# Design review: an antibody Fv against a bacterial STAS/SEC14 domain

The target is a bacterial STAS/SEC14 domain-containing protein, and the sequence shown may be one domain of it.

Target sequence: MKIIQLSYGTIILLEENIAEVIINEGVVMDIAMIDHYHDVLKSNLKAPFSLLINKKFSYTYDFYAQRNLATLKEIVAMAVVAYNKMASMSTEVLEKLPRPTEWHLKIFSDREEALKWLRHEQEAHDNKKD

Starting Fv: VH: EVQLVQSGAEVKKPGSSVKVSCKASGGTFRKYAYSWVRQAPGQGLEWMGVIIPIPGTANYAQKFQGRVTITADESTSTAYMELSSLRSEDTAVYYCARPPSRFFSILNLVYWGQGTLVTVSS VL: NFMLTQPHSVSESPGKTVTISCTRSSGSDISKLVQWYQQRPGSAPTTVIYDTDERPSGVPDRFSGSIDSSSNSASLTISGLKTEDEADYYCQSSDIYEPHAVFGGGTKLTVL

Computed backbone of the complex, before any changes:
């Protein structure tokens, strides 16, 4: 299980096509961090892939980062683990923001349930044939 | 090619401060974390802290908290380490180091400066 | 705040294999964020292993690394030992959520 420790967070490669993302306490993600974050995902994961967003710490996004977050076509699904109402409500607000791509996202309060759903969504996507 | 070039050796009196520079070439300075590591004569390596040039966030080893300041100047591609209230046990070679690329873990120290000897004596 | 313990010195003959241990203090598990540095006298350190078992370009494959969860330790293994391998070796690790590095005390490798 490979770990990539960045200045703003940690990415844990759970599987070749699934990563856990944990952003550091107090970070305000900007567009440069989002671009770098996206490049790290693409460089280390087999596309198409899914993300477990584990909100272990409190962080936010600036205006431009909100609009550009998770706009990669390579993303199958995102499971967000939120451990309190503020985290889940802020995620719901982010999900509703206008952006060029639509998120396939679900919010959970339990990490293991989130990961189980995420694996199922990734597997379902991989089994689709034209 | 990446190079980290440090400022020259310094001789300091106890109680004074020293500021060591580390100029980076090759690549985008702001996207890398720069660590400072020291080595007293005949002793091992000791991590002092790390700086991310933008927004200028620094983390320090607890031993140096309150005496060390690590900063960066994006316009000159230079990281700095300042150590205050110097004592004879602060005599050491001070190194800067960074990861090999922006996709590696920030404490994966691959590129090292040549080292700066700081001698604290009366 | 954890400590990494290494043997003070190790020695072995040319052509043989040596293993240098790096044990994390109790209270928390060693992470896979483990680096190994080689330092010759008068020189800056160089990286021989990163992320437990990865070699930077130019490092021979006779250098290898591993983690043993049961002993809470990492190891650097050098096979086919050469006289040029005589140096000090340091392990370094950190906690995965806080970017705070800790170095081991170092191991002097003698090749006789």
């Amino acid at each position: 299980m490979k770990i990539i420790q960045l200045s703003y967070g940690t990415i844990i490669l759970l599987e070749e096509n699934i990563a856990e993302v944990i952003i550091n306490e107090g970070v305000v993600m900007d567009i440069a961090m989002i671009d770098h974050y996206h490049d790290v995902l693409k460089s280390n994961l087999k596309a198409p892939f899914s993300l477990l967003i584990n909100k272990k710490f409190s962080y936010t996004y600036d205006f431009y980062a909100q609009r550009n977050l998770a706009t990669l076509k390579e993303i199958v699904a995102m499971a967000v683990v939120a451990y309190n109402k503020m985290a889940s409500m802020s995620t719901e607000v982010l999900e509703k923001l206008p952006r060029p791509t639509e998120w396939h996202l679900k919010i959970f309060s339990d990490r293991e349930e989130a990961l189980k759903w995420l694996r199922h969504e990734q597997e379902a996507h991989d089994n689709k044939k034209d | 090619e990446v190079q980290l070039v440090q400022s020259g050796a310094e001789v300091k009196k106890p109680g004074s401060s020293v500021k060591v520079s580390c100029k980076a070439s090759g690549g985008t300075f702001r996207k890398y974390a720069y660590s400072w590591v020291r080595q007293a004569p005949g002793q091992g390596l000791e991590w002092m802290g790390v700086i991310i040039p933008i927004p200028g966030t620094a983390n320090y080893a607890q031993k140096f908290q309150g005496r060390v300041t690590i900063t960066a100047d994006e316009s000159t591609s230079t990281a700095y380490m300042e150590l205050s209230s110097l004592r004879s046990e602060d005599t050491a070679v001070y190194y800067c180091a960074r990861p090999p690329s922006r996709f590696f873990s920030i404490l994966n120290l691959v590129y090292w400066g040549q080292g700066t000897l700081v001698t604290v004596s009366s | 705040n954890f400590m990494l313990t290494q043997p003070h010195s190790v020695s072995e003959s040319p052509g043989k294999t040596v293993t240098i241990s790096c044990t994390r203090s109790s209270g928390s598990d060693i992470s896979k964020l483990v680096q190994w540095y080689q330092q010759r006298p008068g020189s800056a350190p160089t990286t021989v292993i990163y992320d437990t078992d990865e070699r930077p370009s130019g490092v021979p494959d006779r250098f290898s690394g591993s983690i043993d969860s049961s002993s809470n330790s990492a190891s650097l293994t050098i096979s086919g030992l050469k006289t040029e391998d005589e140096a000090d070796y340091y392990c370094q690790s950190s906690d995965i959520y806080e970017p705070h590095a800790v170095f081991g005390g170092g191991t002097k490798l003698t090749v006789l």

The site spans target strand residues K2 to Q5, Y8, T10 and I22, loop residues L6, S7, N24, K56 and F57, and a helical surface between A32 and N44. Numbering is sequential along each chain and follows no antibody convention. Every structure and binding verdict here comes from computation, not experiment.

## 1. Heavy-chain 106 and light-chain 33

Changing I to V at heavy-chain position 106 and L to N at light-chain position 33 is a predicted setback for binding relative to the start. I106 makes a backbone hydrogen bond with target Q5 and rests against L6 and S7, while light-chain L33 covers target I3 and Q5. The variant cannot be placed reliably. Both changes remove nonpolar surface, which may explain the loss. The start remains the running best.

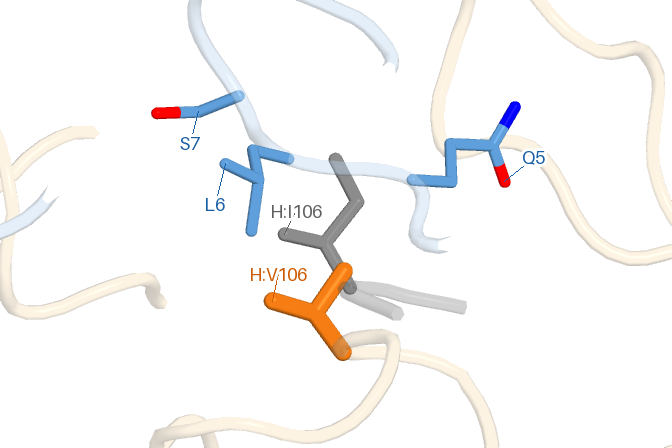
Heavy-chain I to V at position 106, with the old side chain gray, the new one orange, and target Q5, L6 and S7 blue. Throughout, dashed lines are the polar contacts of just the one model drawn; only those that persist from model to model count as bonds in the text.

## 2. Heavy-chain 102 and light-chain 52

Together, R to E at heavy-chain position 102 and T to D at light-chain position 52 are favorable for predicted binding. R102 forms a salt bridge with target D39 and contacts H36. Glutamate still lies against H36 but brings a like charge near D39, and light-chain 52 has no lasting target contact in either form. The contacts do not explain the gain. Both changes carry forward.

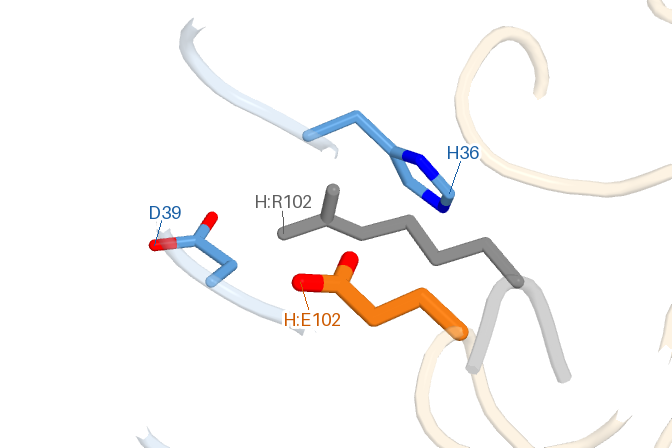
Heavy-chain R to E at position 102, with target H36 and D39.

## 3. Heavy-chain 103 and 106

F to S at heavy-chain position 103, with I to N at position 106, is expected to make the binder far inferior to the running best. F103 meets target S43 and N44, and heavy-chain I106 engages target Q5 and L6. No dependable placement emerges for the variant, plausibly because two hydrophobic supports in CDR-H3 become polar at once.

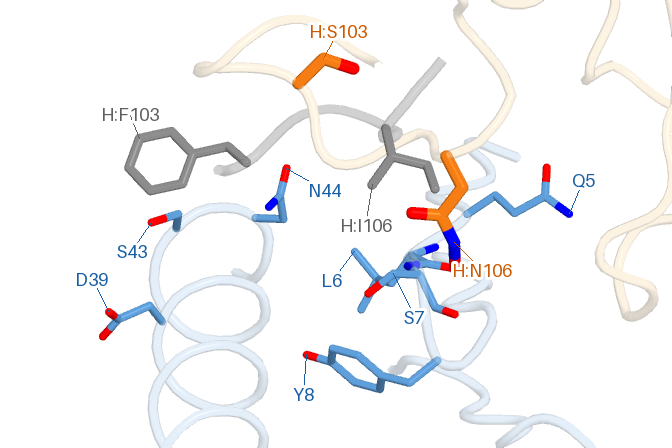
Heavy-chain F to S at position 103 and I to N at position 106, with target Q5 to Y8, D39, S43 and N44.

## 4. Heavy-chain 105 and light-chain 96

For S to E at heavy-chain position 105 and I to Y at light-chain position 96, the computed call is strongly unfavorable. S105 hydrogen bonds to the target backbone at I3 and Q5, while light-chain I96 fits against target I3 and T10. The variant's position is uncertain. Both replacements are larger and may crowd the strand, and glutamate lacks serine's donor hydroxyl.

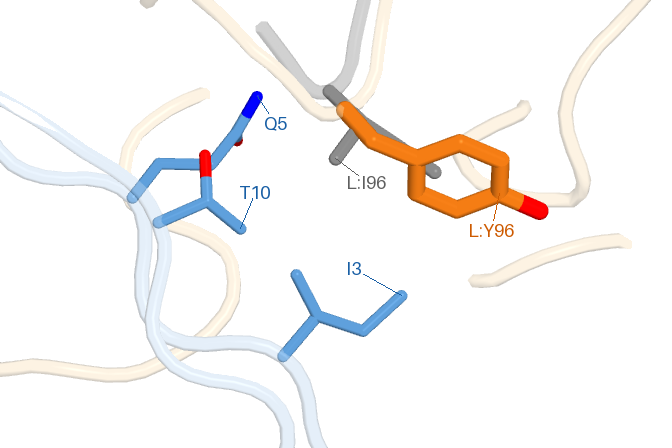
Light-chain I to Y at position 96, with target I3, Q5 and T10.

## 5. Heavy-chain 105 and light-chain 95

With S to G at heavy-chain position 105 and D to E at light-chain position 95, predicted binding goes down sharply. Both original residues hydrogen bond with target Q5, and the variant has no well-defined binding mode. Glycine, like glutamate in step 4, removes the serine hydroxyl. That suggests the hydroxyl matters, although neither step isolates it.

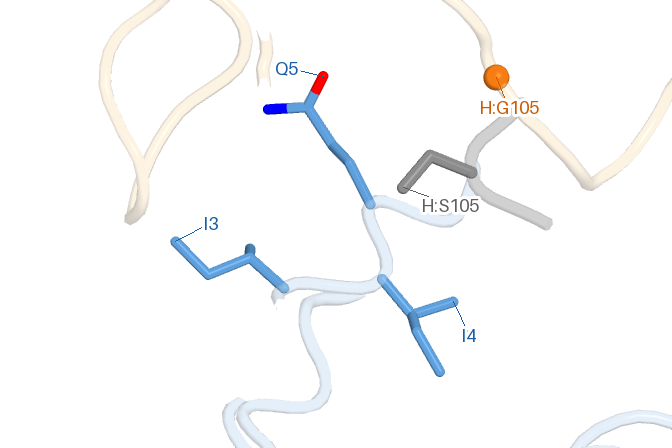
Heavy-chain S to G at position 105, with target I3, I4 and Q5.

## 6. Heavy-chain 102 and light-chain 97

In modelled binding, E to H at heavy-chain position 102 with Y to Q at light-chain position 97 falls far behind the running best. E102 sits against target H36, and the light-chain Y97 ring spans target T10, I22, K56 and F57. The new contacts cannot be assigned, but glutamine probably covers that patch less well than a ring does.

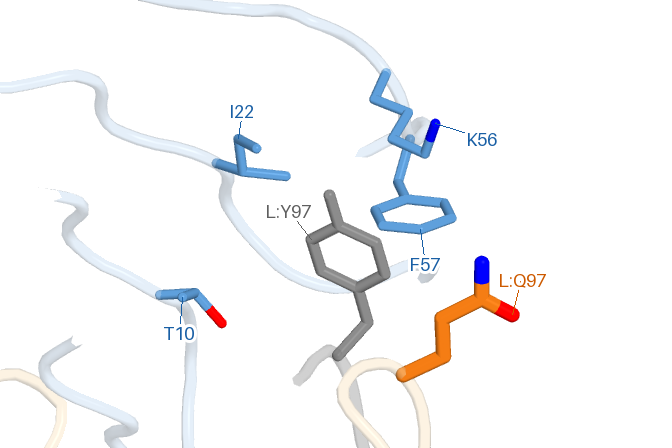
Light-chain Y to Q at position 97, overlaid on the earlier design's pose, with target T10, I22, K56 and F57.

## 7. Heavy-chain 102 and light-chain 96

E to R at heavy-chain position 102, with I to A at light-chain position 96, is highly unfavorable for predicted binding. The variant finds no convincing placement. Arginine is compatible with target H36 and D39 in the start, so suspicion falls on alanine, likely too short to cover target I3 and T10. However, the reversal may also undo the gain of step 2.

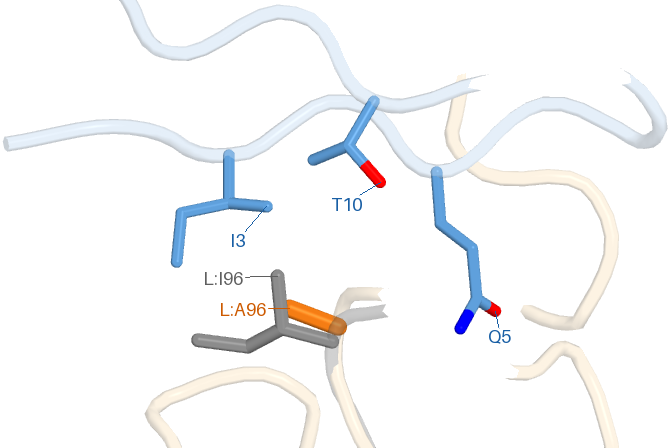
Light-chain I to A at position 96, with target I3, Q5 and T10.

## 8. Heavy-chain 104

F to A at heavy-chain position 104 is predicted to make the binder superior to the running best. Phenylalanine only grazes target I4 and L6, and alanine brushes those plus Q5. Elsewhere, heavy-chain I54 and F103 now settle against target H36, while heavy-chain E102 loses its packing there. Removing an underused ring may let the neighboring loops seat better on the helix. The change is kept.

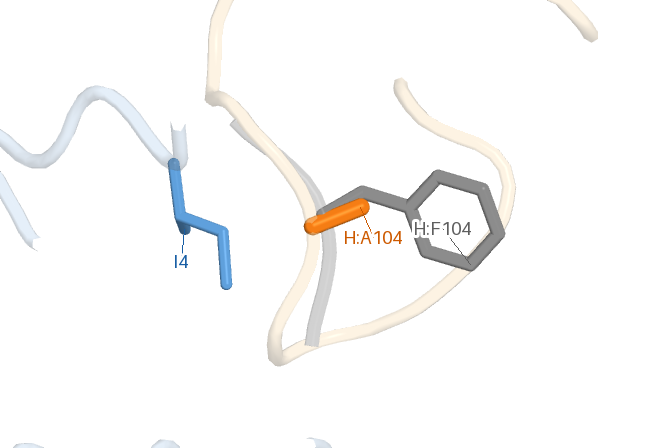
Heavy-chain F to A at position 104, with target I4.

## 9. Light-chain 31 and 32

For S to I at light-chain position 31 and K to V at position 32, the computed verdict is favorable. Position 31 makes no steady contact before or after. The lysine skims target M1 and I3, whereas valine nestles against I3. This hydrophobic pairing in CDR-L1 is a plausible cause, though it is not tested alone. Both changes join the running best.

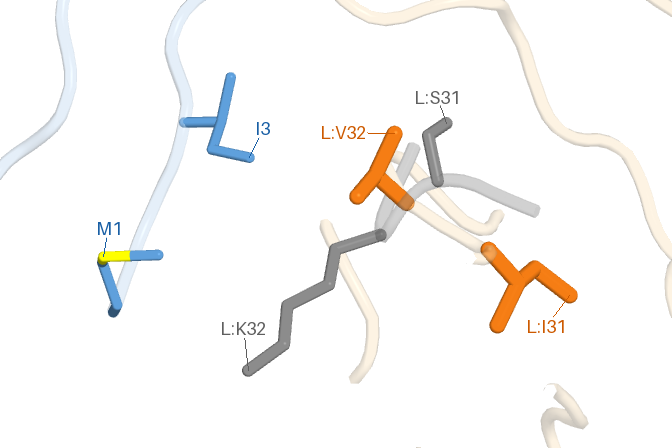
Light-chain S to I at position 31 and K to V at position 32, with target M1 and I3.

## 10. Heavy-chain 103 and 107

With F to L at heavy-chain position 103 and L to I at position 107, modelled binding goes down. F103 by now lies across target H36, D39, V40 and S43, but leucine reaches only D39 and V40. Heavy-chain 107 stays marginal beside target Q5. Heavy-chain I54 also loses target M33 and H36, suggesting that the ring helps seat CDR-H2 as well.

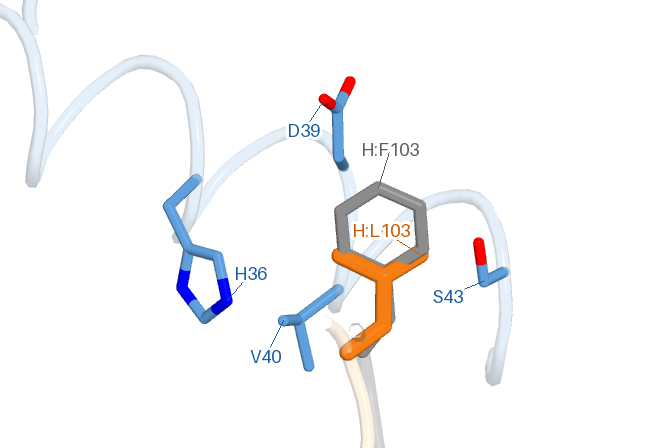
Heavy-chain F to L at position 103, with target H36, D39, V40 and S43.

## 11. Light-chain 95 and 97

D to L at light-chain position 95 with Y to F at position 97 is a step backward in predicted binding. Leucine retains the backbone hydrogen bond to target Q5, and phenylalanine keeps the tyrosine's partners. The losses lie nearby: light-chain S94 and P99 release target Q5, and light-chain I96 stops packing against target T10. One or both changes may shift CDR-L3.

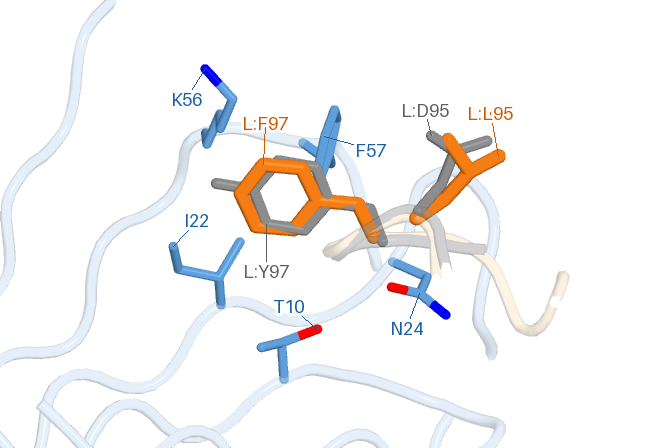
Light-chain D to L at position 95 and Y to F at position 97, with target T10, I22, N24, K56 and F57.

## 12. Heavy-chain 107

L to E at heavy-chain position 107 is unfavorable for computed binding. Either residue makes only glancing contact with target Q5, and heavy-chain I106 even gains contact with target S7. The contacts leave the result unexplained, though a charge may be costly this close to the interface.

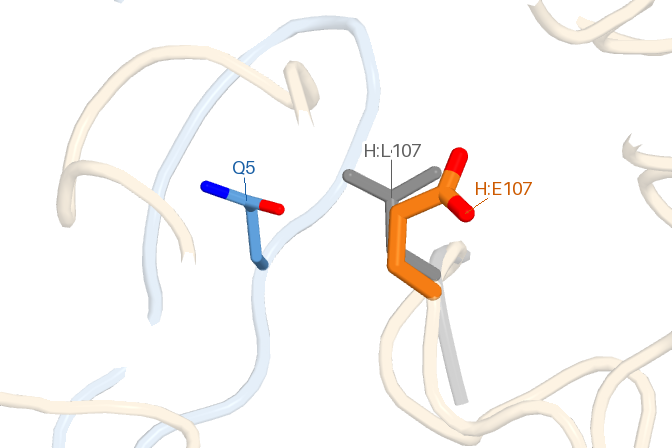
Heavy-chain L to E at position 107, with target Q5.

## 13. Heavy-chain 104 and light-chain 33

A to L at heavy-chain position 104 and L to P at light-chain position 33 are expected to leave the binder far inferior to the running best. The new leucine, like alanine, makes only faint contacts, now including target K2 and N44. Proline keeps target I3 but loses Q5, and light-chain V32 comes away from target I3. Proline may distort CDR-L1, and renewed bulk at heavy-chain 104 may reverse step 8.

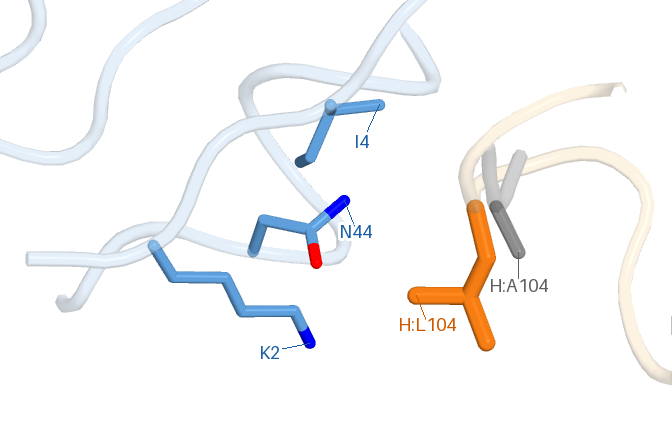
Heavy-chain A to L at position 104, with target K2, I4 and N44.

## 14. Light-chain 32 and 97

For V to F at light-chain position 32 and Y to W at position 97, the prediction is strongly unfavorable. Phenylalanine still meets target I3, and tryptophan keeps I22, K56 and F57 but loses T10. Light-chain I96 and P99 also lose their packing on the target strands, so the larger rings may push CDR-L3 out of position.

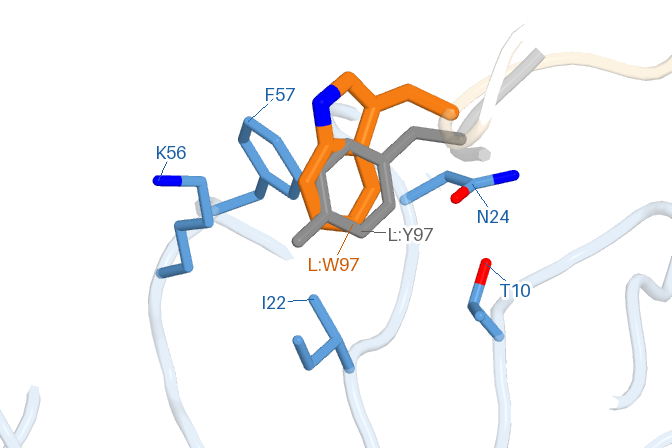
Light-chain Y to W at position 97, with target T10, I22, N24, K56 and F57.

## The best design and what the target wants

The step 9 design is the overall best, with a confident modelled interface and far better predicted binding than the start. It carries heavy-chain E102 and A104 and light-chain I31, V32 and D52.

Final Fv: VH: EVQLVQSGAEVKKPGSSVKVSCKASGGTFRKYAYSWVRQAPGQGLEWMGVIIPIPGTANYAQKFQGRVTITADESTSTAYMELSSLRSEDTAVYYCARPPSEFASILNLVYWGQGTLVTVSS VL: NFMLTQPHSVSESPGKTVTISCTRSSGSDIIVLVQWYQQRPGSAPTTVIYDDDERPSGVPDRFSGSIDSSSNSASLTISGLKTEDEADYYCQSSDIYEPHAVFGGGTKLTVL

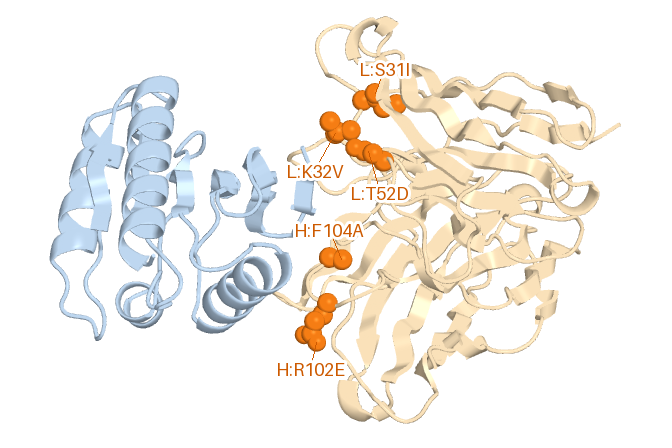
The final complex, with the target pale blue, the binder pale orange and side chains that differ from the start as orange spheres.

Along target I3 to L6, the predictions favor hydrogen bonds flanked by medium-sized aliphatic side chains. Heavy-chain S105 supplies a small hydroxyl, heavy-chain I106 pairs with the target backbone, and light-chain S94 and D95 bond to target Q5. Light-chain V32, L33 and I96 surround target I3.

Two aromatic residues extend the interface: heavy-chain F103 on the helix, beside heavy-chain I54, and light-chain Y97 over target T10, I22, K56 and F57. Heavy-chain 104 does best small, and 107 prefers leucine to glutamate.

The predictions argue against polar replacements at the hydrophobic contacts, proline at light-chain 33, and bulkier side chains at light-chain 32, 96 and 97. Only the preferences at heavy-chain 104 and 107 rest on single changes; the others are inferred from pairs.